Reading the interface of a nanobody designed against a cystatin-B-like protein

An aspartate sits in a loop of the target, a cystatin-B-like protein, offering its carboxylate to nearby hydrogen-bond donors. The rest of the site includes a hydrophobic patch and a strand with backbone groups free to pair. The binder is a 120-residue nanobody (VHH), and each variant is compared with its parent, the best design at that point. All structures and binding changes here are computed predictions, and none is measured.

The target sequence is: MASNWSSEKEATPEIQEICNRMKPFAEGSVGLTFSVFIAKQYIFQFNEDTHKMKYSIRVQGQDYYIHLEVAKSPVEELKFINCLLPRTADDPLPHF

The starting nanobody is: QVQLVESGGGLVQPGGSLRLSCAASGFLLSDYFVSWVRQAPGEGFEWVSSITRGGNTLDGDSAKGRFTTSRDDAKNTLYLQMSNLQPEDTGVYYCATLELSARGRGSGSWGQGTQVTVSS

Structure prediction before any mutation:
Amino acid sequence: MASNWSSEKEATPEIQEICNRMKPFAEGSVGLTFSVFIAKQYIFQFNEDTHKMKYSIRVQGQDYYIHLEVAKSPVEELKFINCLLPRTADDPLPHF
Amino acid sequence: QVQLVESGGGLVQPGGSLRLSCAASGFLLSDYFVSWVRQAPGEGFEWVSSITRGGNTLDGDSAKGRFTTSRDDAKNTLYLQMSNLQPEDTGVYYCATLELSARGRGSGSWGQGTQVTVSS
Repeated sequence: MASNWSSEKEATPEIQEICNRMKPFAEGSVGLTFSVFIAKQYIFQFNEDTHKMKYSIRVQGQDYYIHLEVAKSPVEELKFINCLLPRTADDPLPHF
Repeated sequence: QVQLVESGGGLVQPGGSLRLSCAASGFLLSDYFVSWVRQAPGEGFEWVSSITRGGNTLDGDSAKGRFTTSRDDAKNTLYLQMSNLQPEDTGVYYCATLELSARGRGSGSWGQGTQVTVSS
């Protein structure tokens, strides 16, 4: 049974901590250093069958945004899936 | 007609310097996130640096401390000032308007590239 994605929510300290842990992976994936990396909004999907959580997060850089994709399960640590830049504040967060 | 033209490459000795230029026509560079990308012989592409629409720079690991990216909006031209060049900096240097992602490059405009050769 696939779950629907949530509506957009404002980032919480927990979401910011996810971003902080994923930042080195996002930087490594594109070969750049991000001096500003502040979580703004997110959506999530929870799969009741696998208990997997997916996060799609709008992260603020200097004068651009990054869309960050992260997965989590009960038995696995957070996993970096993708980042995409540059984005605008109005670009919808991707479902993945 | 959208066009990006790189220039300023050449042969230099280790420790030398070059300034690369990227002239844009048909659009304003200041409307885009623009990157310098390079490709060494037999290797994939490597991001060197990017400049945001507001003029903020993001440096790649290999560029940090040695290369400076800037944009002259009046001339619609992007620059890469390279210093202390080493043989591993040899390659074709491109400027490009690209989205960046973990899955690789998105769509965008590329120039034809300019060759940089660092050899003793």

Numbering runs sequentially along each chain and follows no antibody scheme. The aspartate is target D63, and the binder's CDR2 loop hydrogen-bonds to it through T52, N56 and the backbone of G54. Binder L58 lies against target L32, F34 and Y64, while F33 in CDR1 rests on target L85 and P86. CDR3 follows the target strand, pairing the backbones of binder A102 and L100 with target C83 and L85. Salt bridges flank this stretch, from binder E99 to target R87 and from binder R103 to target E69.

G104N, in CDR3, is predicted to give a poorer binder than the parent. Neither the glycine nor the asparagine holds a steady contact with the target, so the contacts do not explain the loss. Glycine allows backbone shapes that other residues find harder to reach, and an effect on the loop in this particular parent is possible. The parent keeps G104.

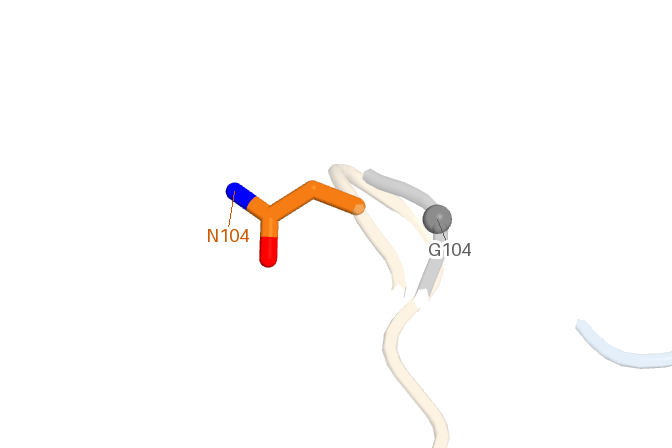
G104N is shown with no target residue near enough to draw; in the close-ups, old side chains are gray, new ones orange and target residues blue. Only one of the repeated predictions is pictured each time, with dashes for its possible hydrogen bonds; the description keeps to bonds found in a majority of the models.

In the calculations, G54I appears to compromise binding severely. In the parent, this CDR2 glycine hydrogen-bonds through its backbone to target D63, whereas the variant cannot be placed reliably on the target. Isoleucine branches right beside the backbone, so it may crowd the aspartate or distort the turn that reaches it. The glycine stays.

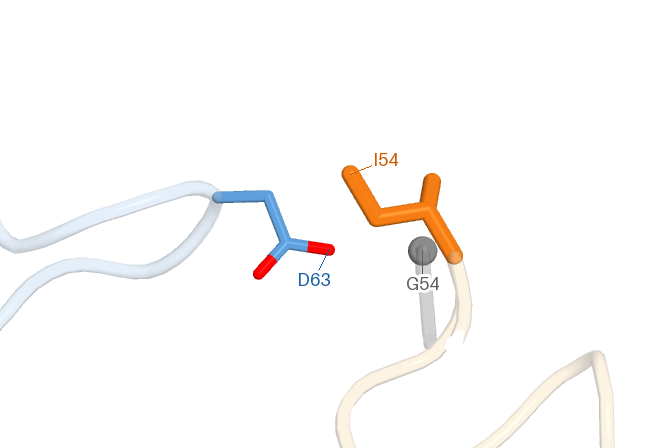
G54I is shown beside target D63.

The N56D variant loses much of its predicted affinity. Binder N56, also in CDR2, leans on target Q62 and hydrogen-bonds to D63, and with aspartate no dependable binding geometry emerges. The two side chains are almost the same shape, which points to chemistry as the cause. The substitution removes an amide donor and puts a negative charge next to the target's own, so repulsion is a reasonable inference.

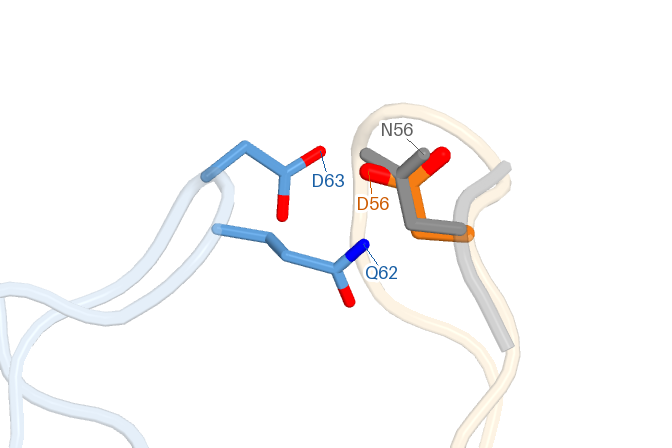
N56D is shown with target Q62 and D63.

Modeling suggests that, with E99D/S101T, the binder loses a great deal of affinity. In the parent's CDR3, E99 forms the salt bridge to target R87 and S101 touches target L84, but the variant's placement is uncertain. Both substitutions look conservative, yet aspartate has a shorter reach than glutamate, and threonine adds a methyl group close to the paired backbones. Either or both could be responsible, and neither is kept.

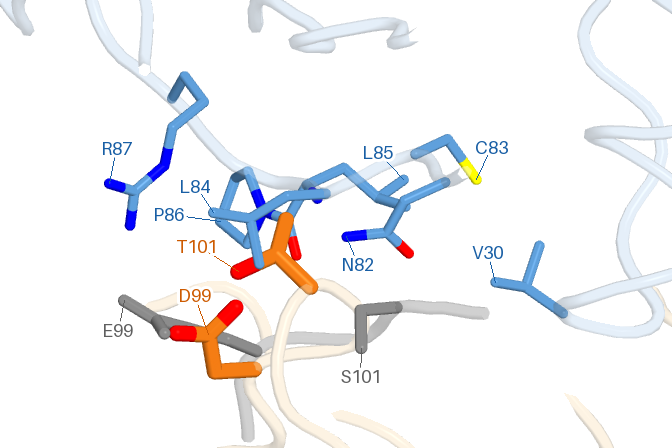
E99D/S101T is laid onto the parent's pose, with target V30 and N82 through R87.

The R103Y variant is expected to bind the target less well. Binder R103 in CDR3 pairs with target E69 and lies against N82, while the tyrosine version yields no trustworthy arrangement. It is tempting to blame the missing salt bridge, but the substitution changes shape as well as charge. A rigid ring may simply fit poorly where a flexible chain lay. The starting design remains the parent.

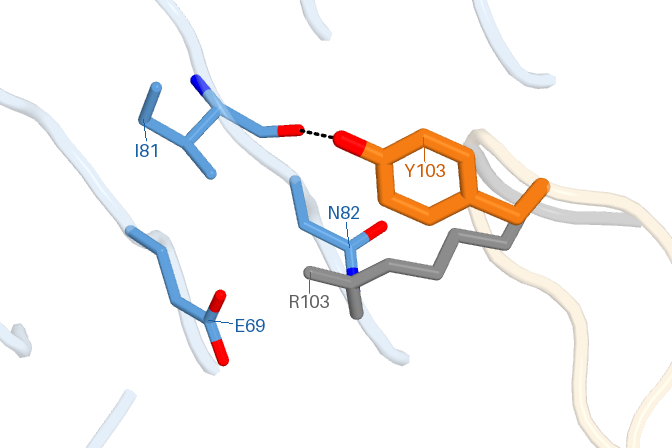
R103Y is shown with target E69, I81 and N82.

S30R/L98G is predicted to strengthen binding. Binder position 30, in CDR1, has no lasting target contact as serine or arginine, and position 98, in CDR3, only grazes target P86 as leucine or glycine. The visible change is next door, where binder E99 now also lies against target L84 and P86. A glycine at 98 might let the loop settle closer, but the substitutions arrive together and neither can take the credit alone. Both pass into the new parent.

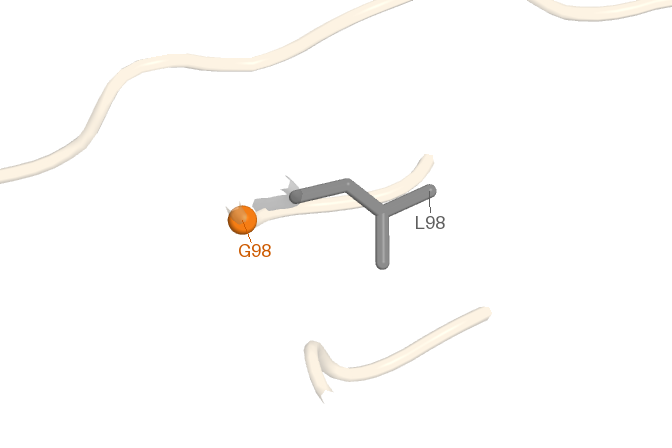
L98G is shown, with no target residue close enough to draw.

L58M/S101N likely makes a much poorer binder than this parent, as modeled. In CDR2, methionine meets the same target residues as leucine, namely L32, F34 and Y64. In CDR3, asparagine keeps the contact with target L84 and adds a hydrogen bond to N82, while binder E99 loses its contact with target P86. An extra hydrogen bond therefore does not guarantee a better prediction. The cost could come from the more flexible methionine, from the larger residue at 101, or from both, and the pair is dropped.

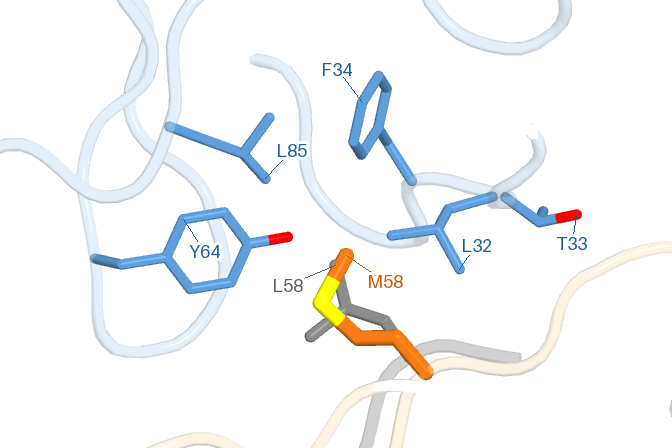
L58M is shown with target L32, T33, F34, Y64 and L85.

By the computed comparison, R103N appears to be neutral. The salt bridge to target E69 disappears, and the asparagine only brushes target N82. That bridge evidently adds little net benefit, perhaps because exposed charges are already well served by water. This also suggests that the earlier tyrosine suffers more from its bulk than from its lack of charge, although its parent was different. R103 is retained.

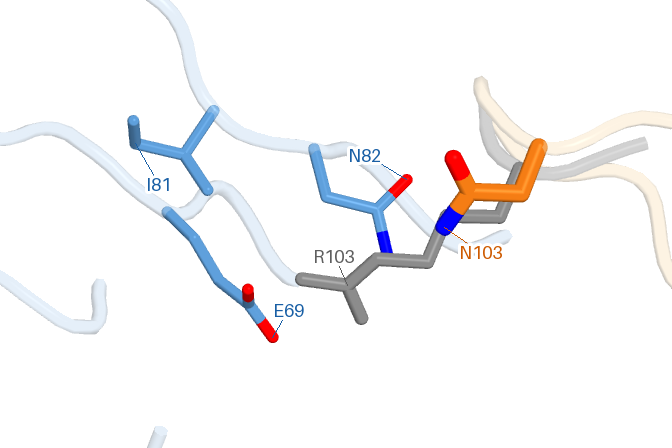
R103N is shown with target E69, I81 and N82.

The E99Y variant suffers a large loss of predicted affinity. In the parent, this CDR3 glutamate lies along target L84 and P86 and pairs its charge with R87. With tyrosine, the binder finds no convincing position. A neutral ring cannot form the salt bridge and may be too broad for the space, so both charge and fit plausibly matter. E99 stays.

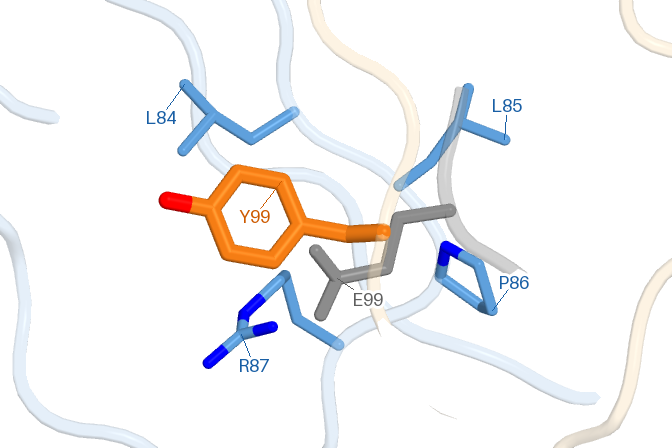
E99Y is shown with target L84, L85, P86 and R87.

Modeling suggests that S101Y costs the binder much of its affinity. The tyrosine still touches target L84, as the serine does, but binder R103 loses its contact with target N82. That modest change does not fully explain so large a drop. One reading is that extra bulk disturbs how CDR3 lies along the strand, which would also fit the paired variants carrying threonine or asparagine here. The serine is kept.

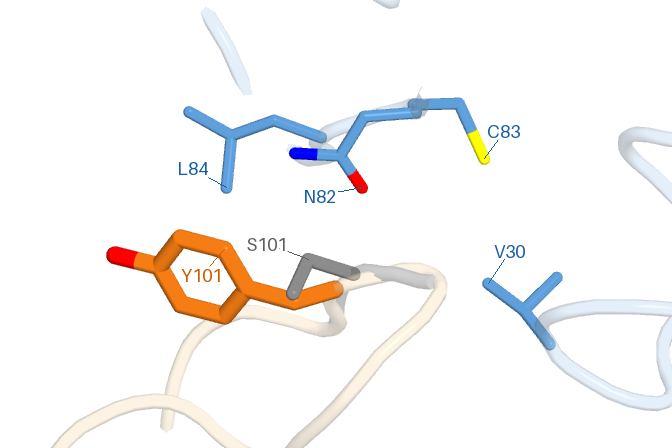
S101Y is shown with target V30, N82, C83 and L84.

The N56Y variant is expected to bind the target better. This CDR2 position gives up its hydrogen bond to target D63, and the tyrosine instead rests against both Q62 and D63. Binder T52 stops packing against D63 but still hydrogen-bonds to it. A broad, uncharged ring covering the target loop seems to be worth more than the amide's bond, and it avoids the repulsion suspected for aspartate. Y56 joins R30 and G98 in the parent.

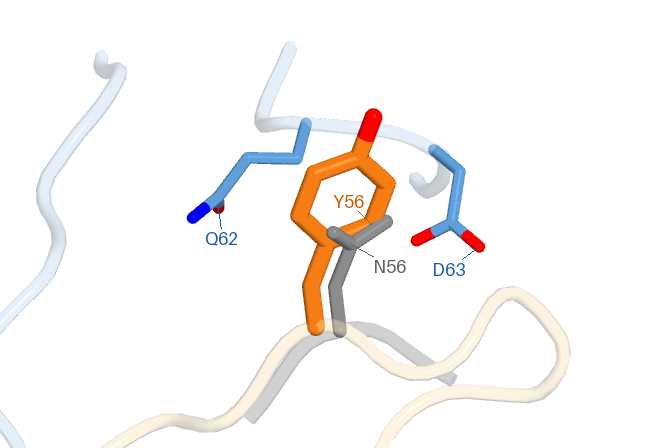
N56Y is shown with target Q62 and D63.

F33G is predicted to leave a far poorer binder than the parent. The CDR1 phenylalanine covers target L85 and P86, and without it the complex has no well-defined geometry. Aromatic rings sit well against leucine and proline, so removing the side chain probably uncovers hydrophobic surface, and it may loosen CDR1 too. F33 remains.

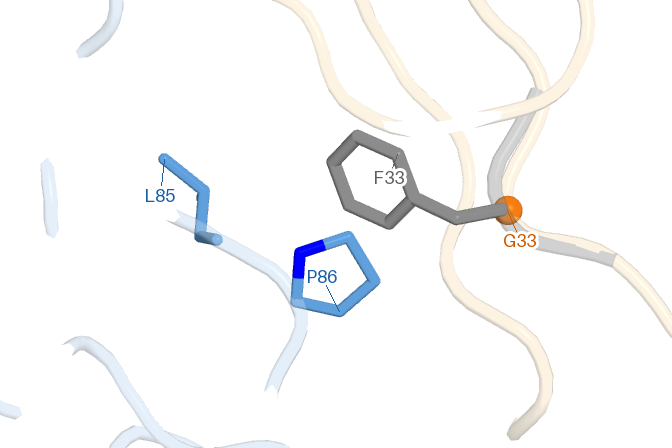
F33G is laid onto the parent's pose, with target L85 and P86.

In the calculations, Y56D/L100Y appears to compromise binding badly. The parent's Y56 covers target Q62 and D63, while L100 in CDR3 meets target L85 through both packing and a backbone hydrogen bond. The variant is too uncertainly placed for its contacts to be read. Aspartate at 56 is already damaging alone in the starting design, so this result says little about tyrosine at 100. Neither substitution is carried forward.

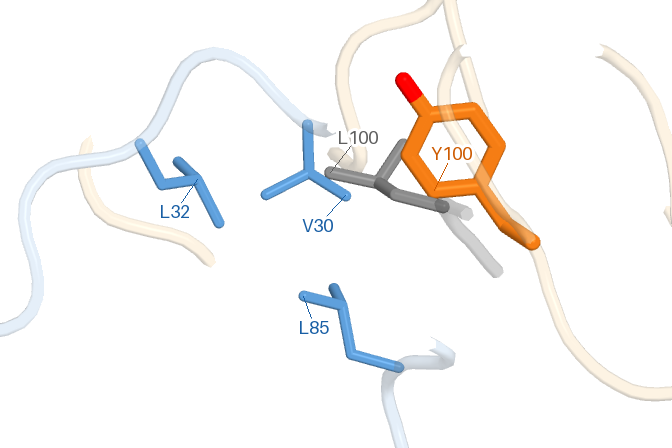
L100Y is shown with target V30, L32 and L85.

The T52H/D59V variant loses predicted affinity by a wide margin. Both positions are in CDR2: T52 hydrogen-bonds to target D63 and touches Y64, and in this parent D59 pairs its backbone with that of target T33. The variant gives no reliable complex. Histidine may be too large for the threonine's place, and valine, though capable of the same backbone bond, may shift the loop. The two effects cannot be separated, and the parent is unchanged.

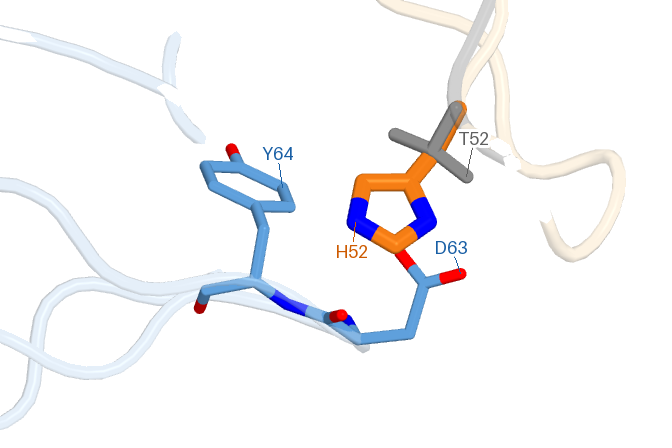
T52H is laid onto the parent's pose, with target D63 and Y64.

Modeling suggests that, with Y56L, the binder loses affinity. Leucine touches target Q62 and D63 just as tyrosine does, and binder T52 regains its packing against D63, so the list of partners does not account for the decline. A flat ring with a polar tip may suit this polar loop better than a purely aliphatic side chain. The tyrosine stays.

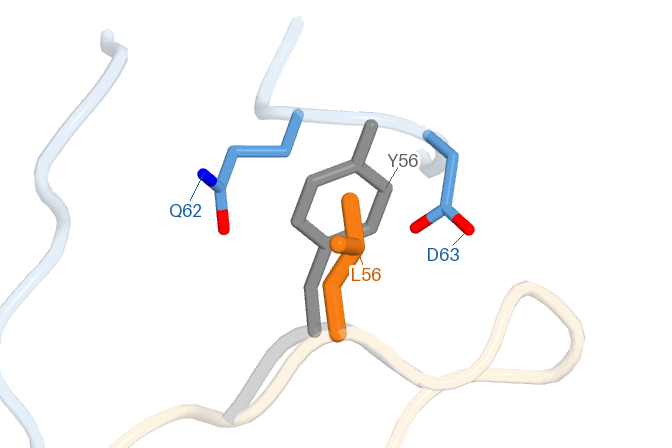
Y56L is shown with target Q62 and D63.

T52I is predicted to weaken binding sharply. The parent's threonine bonds to target D63 and sits against Y64, whereas the isoleucine variant has no settled position. This time position 52 changes alone. Isoleucine keeps the branched shape but is larger and lacks the hydroxyl, which suggests that the target carboxylate needs a small hydrogen-bond donor here. T52 is retained.

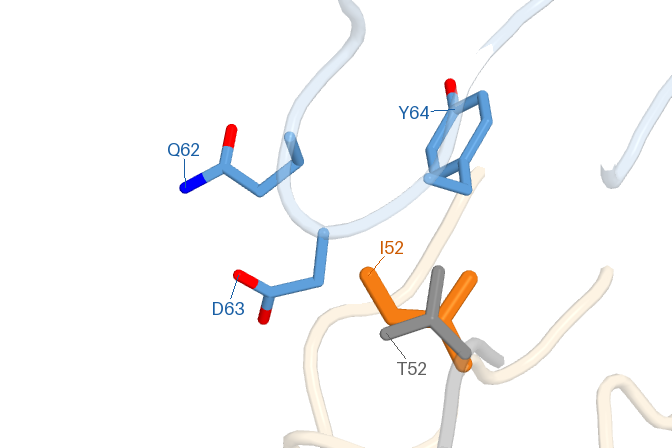
T52I is shown with target Q62, D63 and Y64.

G54R likely gives a poorer binder than the parent, according to the prediction. The backbone hydrogen bond to target D63 survives, and both the arginine and binder T52 gain packing against that residue, so the contacts offer no obvious cause. Arginine costs less than isoleucine does in the starting design, but both lose to glycine. The CDR2 turn may prefer glycine's backbone freedom even to a positive charge beside D63, and G54 is kept.

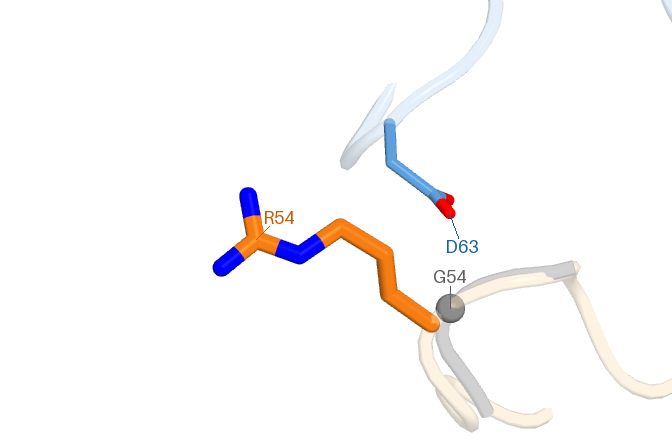
G54R is shown beside target D63.

Computed on the current parent, G104N appears to boost binding. Position 104 still makes no steady contact with the target, but its CDR3 neighbor R105 gains a hydrogen bond to the backbone of target V30. Binder K64, in the framework, now touches and hydrogen-bonds to target T33, while binder W47 loses contact with target L32. These scattered changes suggest a small shift in how the nanobody sits. The same substitution is unfavorable in the starting design, so its value depends on the surrounding sequence. Here it is kept.

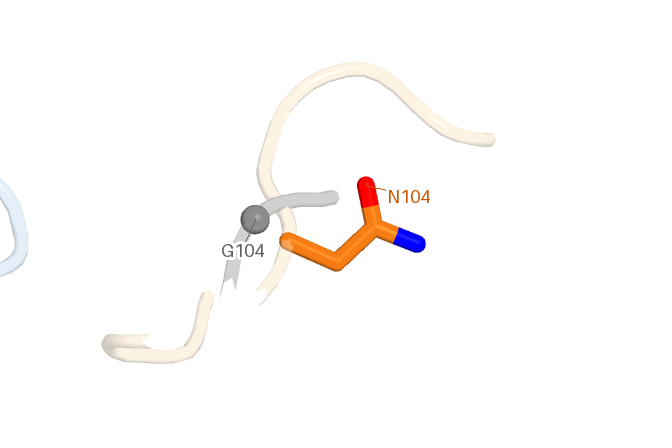
G104N is shown, with no target residue within drawing range.

The best design is therefore S30R/N56Y/L98G/G104N. It is predicted to bind far better than the starting nanobody, and its interface is modeled with confidence.

Its sequence is: QVQLVESGGGLVQPGGSLRLSCAASGFLLRDYFVSWVRQAPGEGFEWVSSITRGGYTLDGDSAKGRFTTSRDDAKNTLYLQMSNLQPEDTGVYYCATGELSARNRGSGSWGQGTQVTVSS

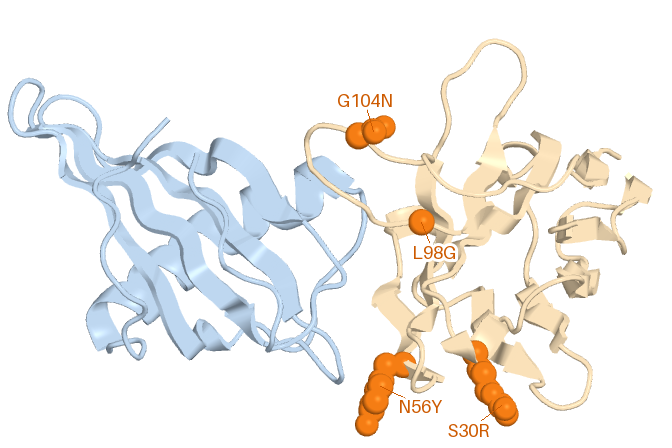
The final complex is shown with the target in pale blue, the binder in pale orange and the side chains that differ from the start as orange spheres.

The predictions favor a binder that meets target D63 with a small hydroxyl-bearing residue at 52, glycine at 54 and tyrosine at 56. They also favor an aromatic ring at binder 33 over target L85 and P86, glutamate at 99 reaching target R87, and a small serine at 101. Binder L58 on the hydrophobic patch, and L100 and A102 along the target backbone, persist in every parent, although none is tested alone. R30 with G98 is favored as a pair, and N104 only in the later background that includes that pair and Y56, apparently through indirect effects.

The predictions disfavor a negative charge at binder 56, added side chains at 54, isoleucine at 52, loss of the ring at 33, and bulky aromatics at 99, 101 or 103. The salt bridge to target E69 looks dispensable. Overall, they favor a close fit around the aspartate loop and an uncrowded CDR3 along the strand over simply adding contacts.